Substitutions in a minibinder against a Bacillota helix-turn-helix domain protein

The surface that the binder covered on its target, a helix-turn-helix domain protein from Bacillota, was formed by helices and their adjoining loops. It combined aliphatic and aromatic side chains with polar and charged ones.

Target sequence: MNVNKLKGKIVENEMNIRELAEKIGVDRSTLYRKLNNKGDTLSIKEANRIVYVLNLTKEEATAIFFNIDVASCAKKESEKGVECF

Starting design, a helical minibinder of 93 residues: STRRDFLEALDRGIRVARQERLPEEIRRILREARRAALEEPSIRRLVRATRRANARLDRVAERLMASEPNRPSRSQRNALIDFAAVLMAIINQ

Structure prediction before any mutation:
Amino acid sequence: MNVNKLKGKIVENEMNIRELAEKIGVDRSTLYRKLNNKGDTLSIKEANRIVYVLNLTKEEATAIFFNIDVASCAKKESEKGVECF
Amino acid sequence: STRRDFLEALDRGIRVARQERLPEEIRRILREARRAALEEPSIRRLVRATRRANARLDRVAERLMASEPNRPSRSQRNALIDFAAVLMAIINQ
């Protein structure tokens, strides 16, 4: 998980980590610890709630959770059929 | 936001589930969701079916995490989380 991109989306939504924790129903210290572990201990339920609360697009969710810069892949400068790995 | 987005995500998910050797129960959930994406008459019903599939994935993953002999690997868990998050993002469109 790309934690820095996730934190950027939190700020874009005019939230902080405490407010996000409240909205997804996770204790603040628990969420902070999970984000410091690059989200390796997230559940599917927690990830789904993050996507919902932050209104992440398909591209944003891919970039955050697959650790790939989808925005770079979405630029149409290249027609070489770039795979987003 | 279209039926195409759901099908593309589900096709990728089925391929990765095979690569990561996810349990057959997980693969079946993905295949059933794909069938629903092909057959459901309305986007509203498709979204509902996909939300149910996402919840089923969550329940199966939780059960597997609780079972030491069947606990999924780190790579398998990451793949499940990534698919669930992408499906949720499409649902939210």
């Amino acid at each position: 998980m790309n934690v820095n991109k996730l934190k950027g989306k939190i700020v874009e939504n005019e939230m902080n980590i405490r407010e996000l924790a409240e909205k997804i129903g996770v204790d603040r210290s628990t969420l902070y610890r999970k984000l410091n572990n690059k989200g390796d201990t997230l559940s599917i339920k927690e990830a789904n709630r993050i996507v919902y609360v932050l209104n992440l697009t398909k591209e944003e969710a891919t970039a955050i959770f697959f650790n790939i810069d989808v925005a770079s892949c979405a630029k149409k400068e290249s027609e070489k059929g770039v795979e987003c790995f | 936001s279209t039926r195409r987005d759901f099908l593309e995500a589900l096709d990728r998910g089925i391929r990765v589930a095979r690569q990561e050797r996810l349990p057959e129960e997980i693969r079946r959930i993905l295949r059933e969701a794909r069938r629903a994406a092909l057959e459901e008459p309305s986007i509203r019903r498709l979204v509902r079916a996909t939300r149910r599939a996402n919840a089923r994935l969550d329940r199966v993953a939780e059960r597997l995490m609780a079972s030491e002999p069947n606990r999924p690997s780190r790579s398998q868990r990451n793949a499940l989380i990534d698919f669930a998050a992408v499906l949720m993002a499409i649902i939210n469109q």

All structures and effects were computed rather than measured, each effect by comparing predicted interfaces. Every mutant was made from the best design so far and judged against it.

The first mutant changed binder leucine 80 and isoleucine 81, both in helix 4, to phenylalanine, and was disfavored by the calculation. Leu80 had grazed target Ile44, while Ile81 had lain loosely against target Leu42, Ile44, Ala47 and Phe65. The mutant could not be placed reliably, perhaps because there was too little room for two aromatic rings.

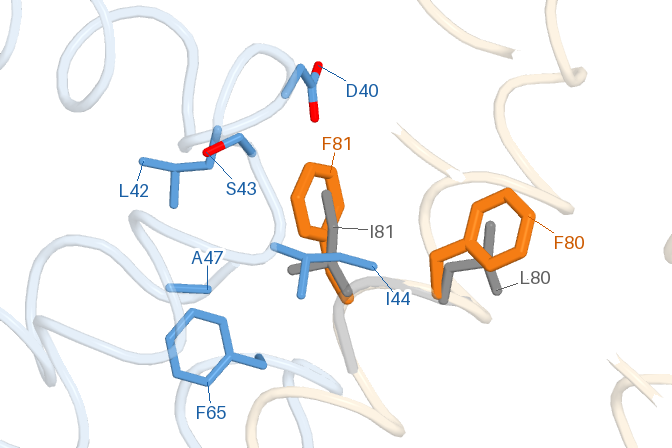
Leucine 80 and isoleucine 81 to phenylalanine, overlaid on the earlier pose, with old side chains gray, new ones orange and target residues, including Leu42, Ile44 and Phe65, blue. The close-ups each come from a single predicted structure, whose polar contacts are dashed; some don't hold up in repeat predictions, and the text doesn't count them.

Substituting asparagine 54 to glutamate, in binder helix 3, had a negative predicted effect. Asn54 had formed a hydrogen bond with target Asn48, and the mutant gave no dependable complex. Glutamate is longer, charged and unable to donate a side-chain hydrogen bond, any of which might have spoiled the pairing.

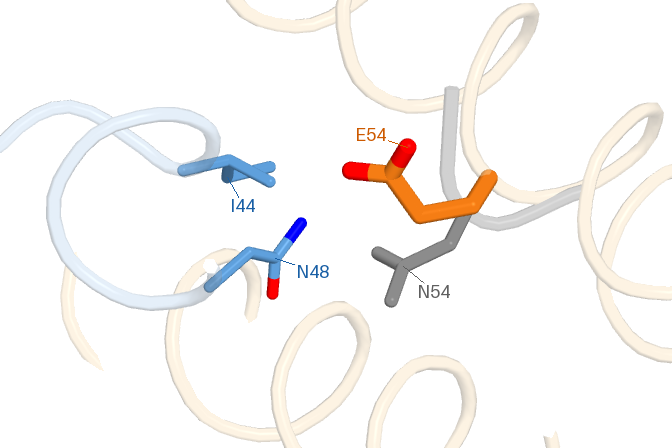
Asparagine 54 to glutamate, overlaid on the earlier pose beside target Ile44 and Asn48.

Aspartate 5 to glycine in helix 1, together with alanine 89 to leucine in helix 4, was expected to hurt. Binder Asp5 had made a salt bridge with target Lys58, and Ala89 had rested against target Thr57. The binding mode became uncertain, so lost charge, a helix loosened by glycine and crowding by leucine all remained possible causes.

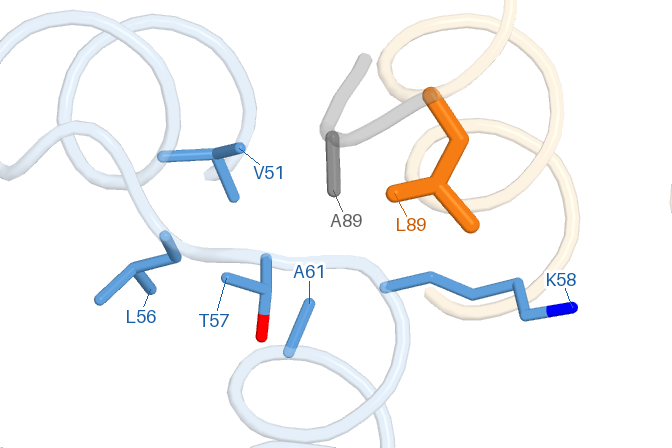
Alanine 89 to leucine, overlaid on the earlier pose near target Val51, Thr57 and Lys58.

Alanine 89 to isoleucine, made alone, was also disfavored. The close approach to target Thr57 gave way to an unreliable placement of the binder, suggesting that a space suited to a methyl group could not take a branched side chain.

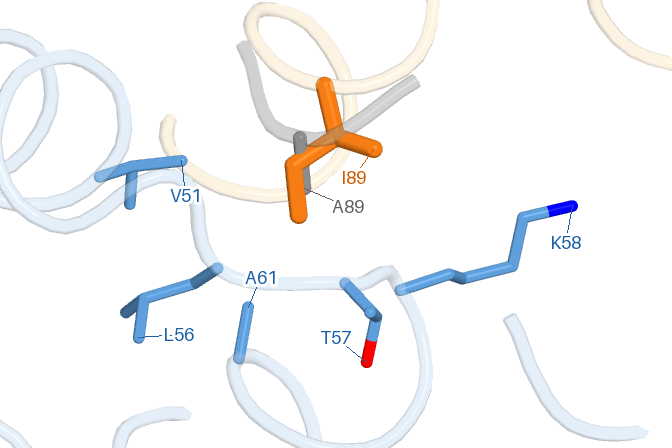
Alanine 89 to isoleucine, with target Val51, Thr57 and Lys58.

For leucine 57 to valine, in binder helix 3, the predicted effect was negative. Leu57 had only brushed target Ile44, which hardly explained why no convincing complex emerged. Valine, shorter and less suited to helices, may have weakened the binder's own structure.

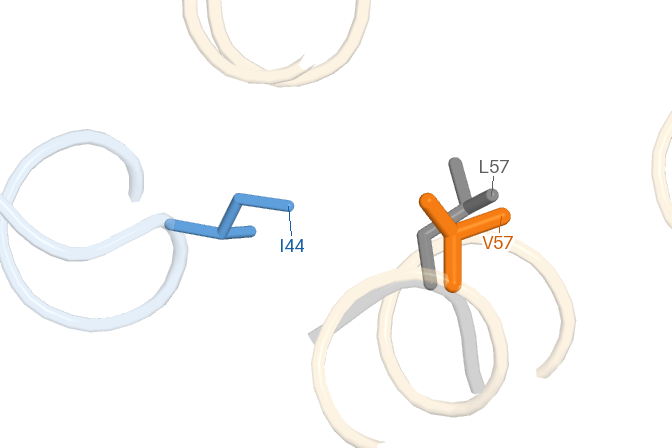
Leucine 57 to valine, overlaid on the earlier pose beside target Ile44.

Glutamate 8 to lysine in helix 1, with glutamine 93 to glutamate at the binder's C terminus, was expected to hurt. Both original residues had made marginal contact with target Lys58, and the mutant's position was uncertain. Repulsion between the two lysines was plausible, although neither substitution was tested alone.

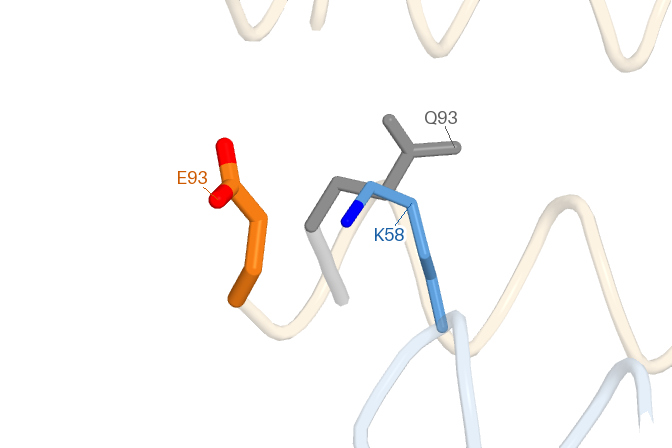
Glutamine 93 to glutamate, with target Lys58.

The pairing of alanine 89 to methionine and isoleucine 90 to arginine, in helix 4, was disfavored by the calculation. Ala89 had sat against target Thr57 and Ile90 against target Lys58, but no trustworthy arrangement replaced these contacts. Arginine may have repelled the lysine, while methionine, like the other larger residues tried at position 89, may have been cramped.

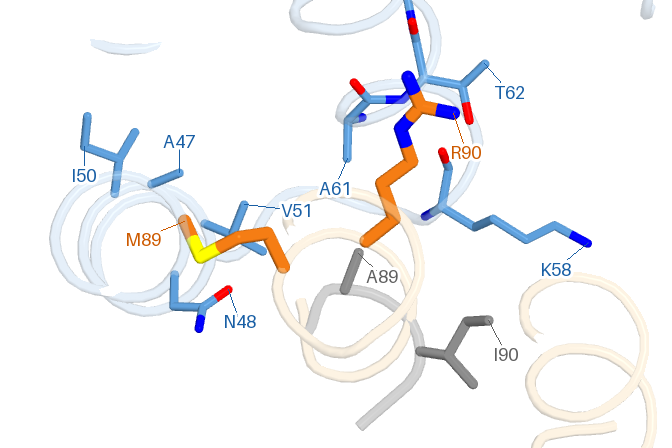
Alanine 89 to methionine and isoleucine 90 to arginine, overlaid on the earlier pose near target Val51, Lys58 and Thr62.

Isoleucine 81 to valine had a large positive predicted effect, and this mutant replaced the starting design as the best design so far. Where binder Ile81 had only skimmed target Leu42, Ile44, Ala47 and Phe65, Val81 settled against Leu42. Removing one carbon while retaining a branched hydrophobic side chain probably let helix 4 seat more closely, a reading consistent with the disfavored mutant that carried phenylalanine here.

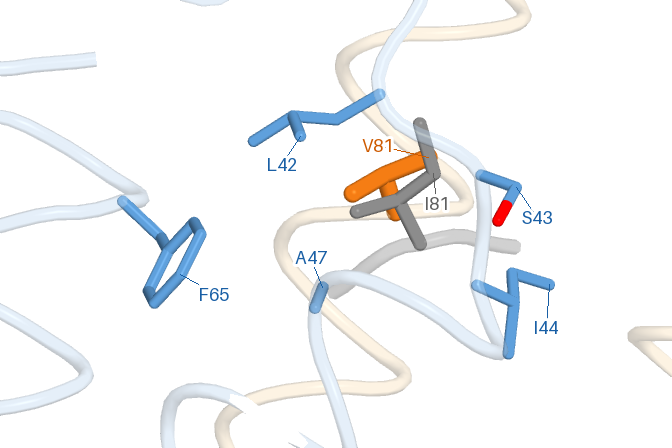
Isoleucine 81 to valine, with target Leu42, Ile44, Ala47 and Phe65.

Alanine 61 to glutamate, in helix 3, was expected to help and was carried forward. Binder Ala61 had scarcely reached target Ile44, whereas Glu61 lay against Ser43 and Ile44 and hydrogen-bonded to the Ile44 backbone. Backbone amides near the start of a helix are good partners for a carboxylate, which may explain the gain. Elsewhere, binder Asp58 exchanged packing against target Lys45 for a salt bridge with it, and binder Arg74 lost its packing and salt bridge with target Asp40.

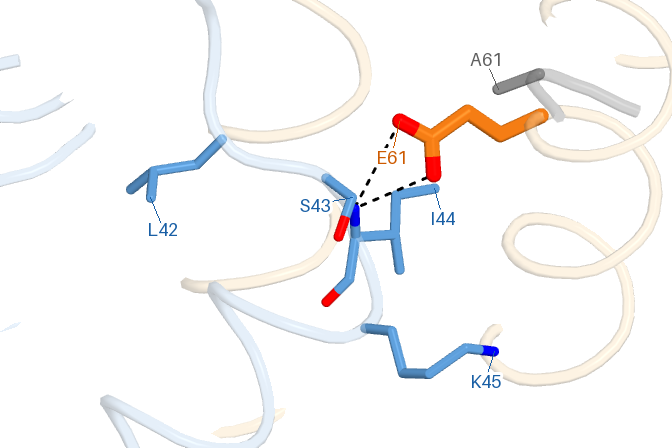
Alanine 61 to glutamate, with target Ser43, Ile44 and Lys45.

Changing leucine 57 to alanine was disfavored. Both side chains touched target Ile44 only lightly, so the contacts did not account for the difference. With valine also disfavored, the likelier role of Leu57 was to support the binder's own packing.

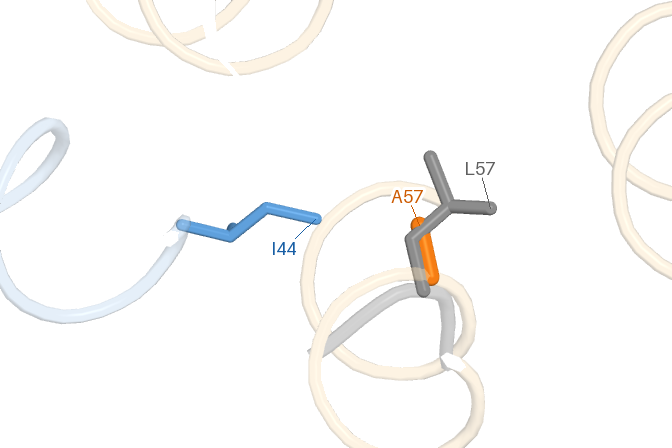
Leucine 57 to alanine, with target Ile44.

Aspartate 58 to alanine in helix 3, combined with arginine 77 to alanine in helix 4, gave a negative predicted effect. Binder Ala58 still met target Ile44 but lacked the salt bridge to Lys45. Arg77 had lain along target Thr41 and Ser43 and hydrogen-bonded to the Thr41 backbone, whereas Ala77 held no consistent contact. New packing of binder Glu62 against target Lys45, and of binder Val86 against target Thr62, apparently did not offset the combined losses.

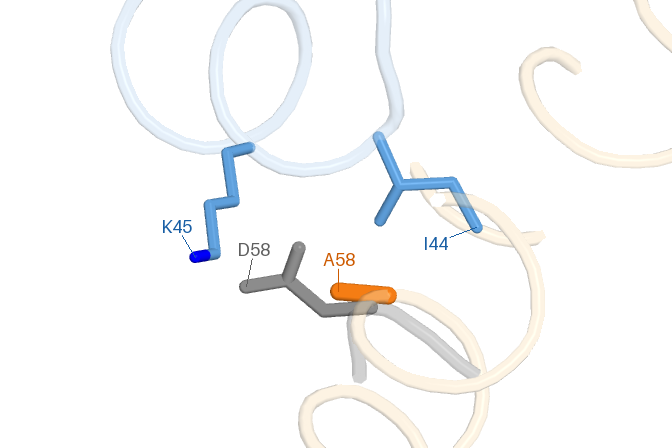
Aspartate 58 to alanine, with target Ile44 and Lys45.

Aspartate 82 to alanine, in helix 4, was favored by the calculation and retained. Binder Asp82 had pressed against target Phe65; Ala82 contacted both Phe65 and Phe66, and binder Val86 gained contact with target Thr62. Burying a carboxylate against aromatic rings strips it of water with little compensation, so a small nonpolar residue probably suited this patch better.

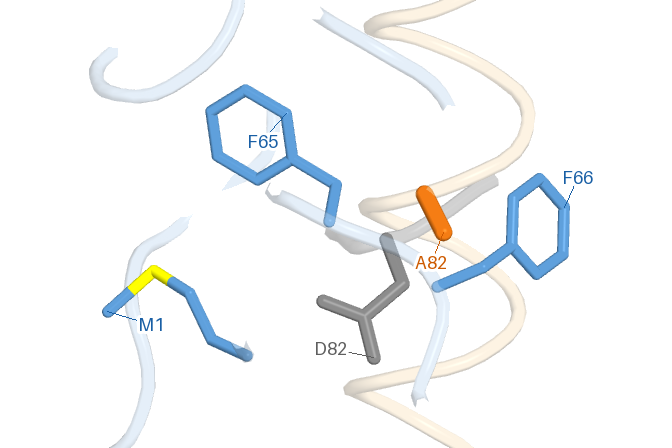
Aspartate 82 to alanine, with target Phe65 and Phe66.

Arginine 12 to methionine in helix 1, with isoleucine 90 to leucine, was predicted to be about neutral and was not kept. Like their predecessors, binder Met12 lay against target Phe66 and Leu90 against target Lys58. Binder Ala89 gained packing with target Thr57 while Asp5 lost packing with target Lys58, changes that may have balanced.

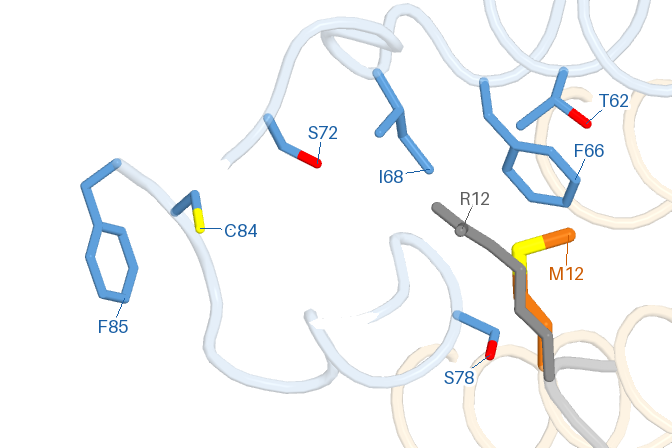
Arginine 12 to methionine, with target Phe66, Ile68 and Phe85.

Asparagine 78 to arginine and phenylalanine 83 to isoleucine, both in helix 4, were together expected to help, and both entered the best design so far. Binder Asn78 had contacted target Thr41, whereas Arg78 lay against Asp40 and formed a salt bridge with it. Ile83 preserved the contact with target Phe66, and binder Arg77 lost its packing against target Ser43. The new charge pair was a plausible explanation, but its contribution could not be separated from that of Ile83.

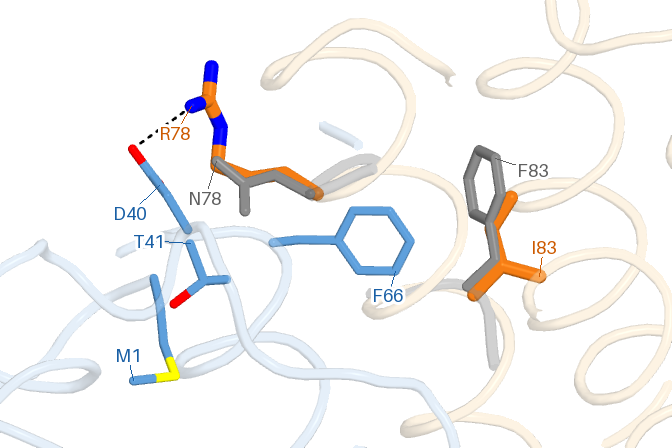
Asparagine 78 to arginine and phenylalanine 83 to isoleucine, with target Asp40, Thr41 and Phe66.

Isoleucine 83 to methionine left the prediction essentially unchanged, and isoleucine stayed. Binder Met83 made only glancing contact with target Phe66, where Ile83 had packed more fully, suggesting that this contact could loosen at little cost.

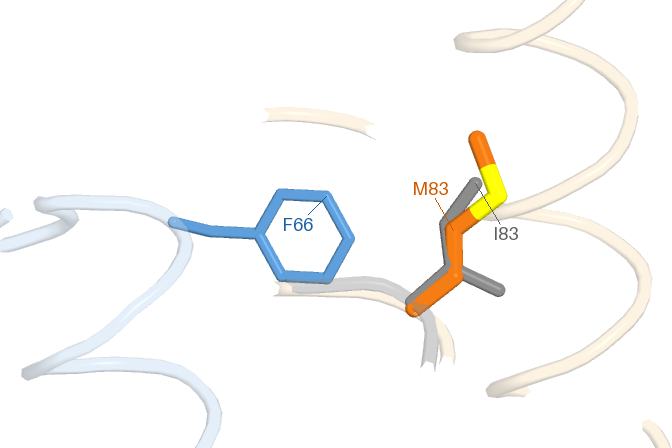
Isoleucine 83 to methionine, with target Phe66.

Aspartate 5 to glutamine made no appreciable difference to the calculation and was not adopted. Binder Gln5 remained against target Lys58 without the salt bridge. The charge thus seemed dispensable in this design, possibly because exposed ion pairs are screened by water.

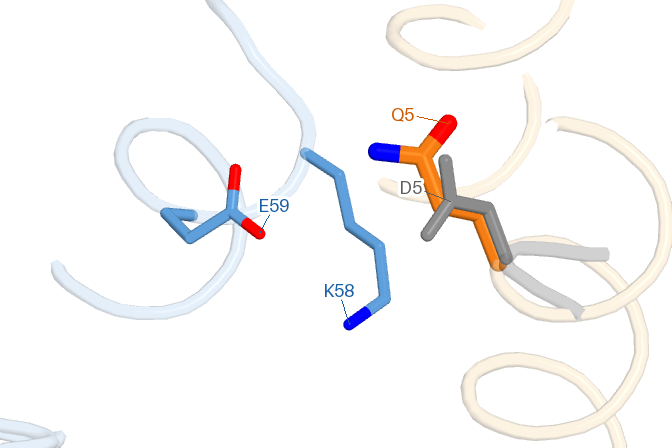
Aspartate 5 to glutamine, with target Lys58 and Glu59.

The best design overall combined alanine 61 to glutamate, asparagine 78 to arginine, isoleucine 81 to valine, aspartate 82 to alanine and phenylalanine 83 to isoleucine. The calculation strongly favored it over the starting design, and its interface was predicted with confidence.

Final sequence: STRRDFLEALDRGIRVARQERLPEEIRRILREARRAALEEPSIRRLVRATRRANARLDRVEERLMASEPNRPSRSQRRALVAIAAVLMAIINQ

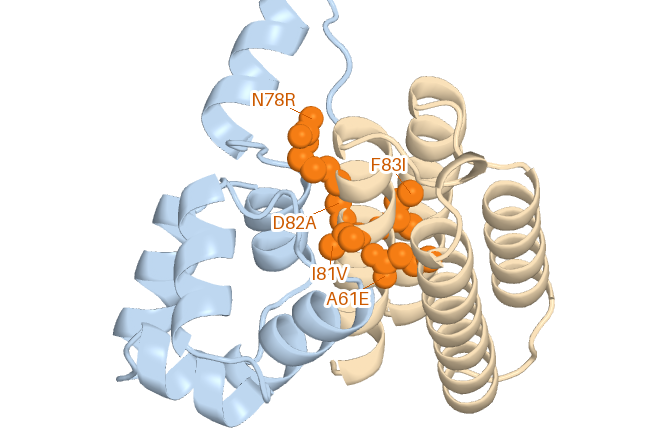
The whole final complex, with the target pale blue, the binder pale orange and side chains that differ from the start as orange spheres.

Taken together, the predictions favored a compact, nonpolar face on binder helix 4. In the final complex, Leu80, Val81 and Ala84 covered target Ile44, with Val81 also meeting Ser43. Binder Ala82, Ile83, Ala85 and Val86 covered the patch formed by target Phe65 and Phe66, while Met88 lay against target Asn48 and Val51, and Ile90 against target Lys58. The clearest single preferences on this helix were valine over isoleucine at position 81 and alanine over aspartate at position 82.

Around that face, the predictions favored matched polar partners: binder Asn54 for target Asn48, and Glu61 for the backbone of target Ile44. Paired substitutions gave less direct support for an acid at position 58 facing target Lys45 and an arginine at position 78 facing target Asp40. Binder positions 5, 12, 83 and 90 tolerated some variation. The calculation argued against shortening Leu57 or enlarging Ala89 and, on the evidence of double mutants only, against aromatic bulk at positions 80 and 81 or positive charge beside target Lys58.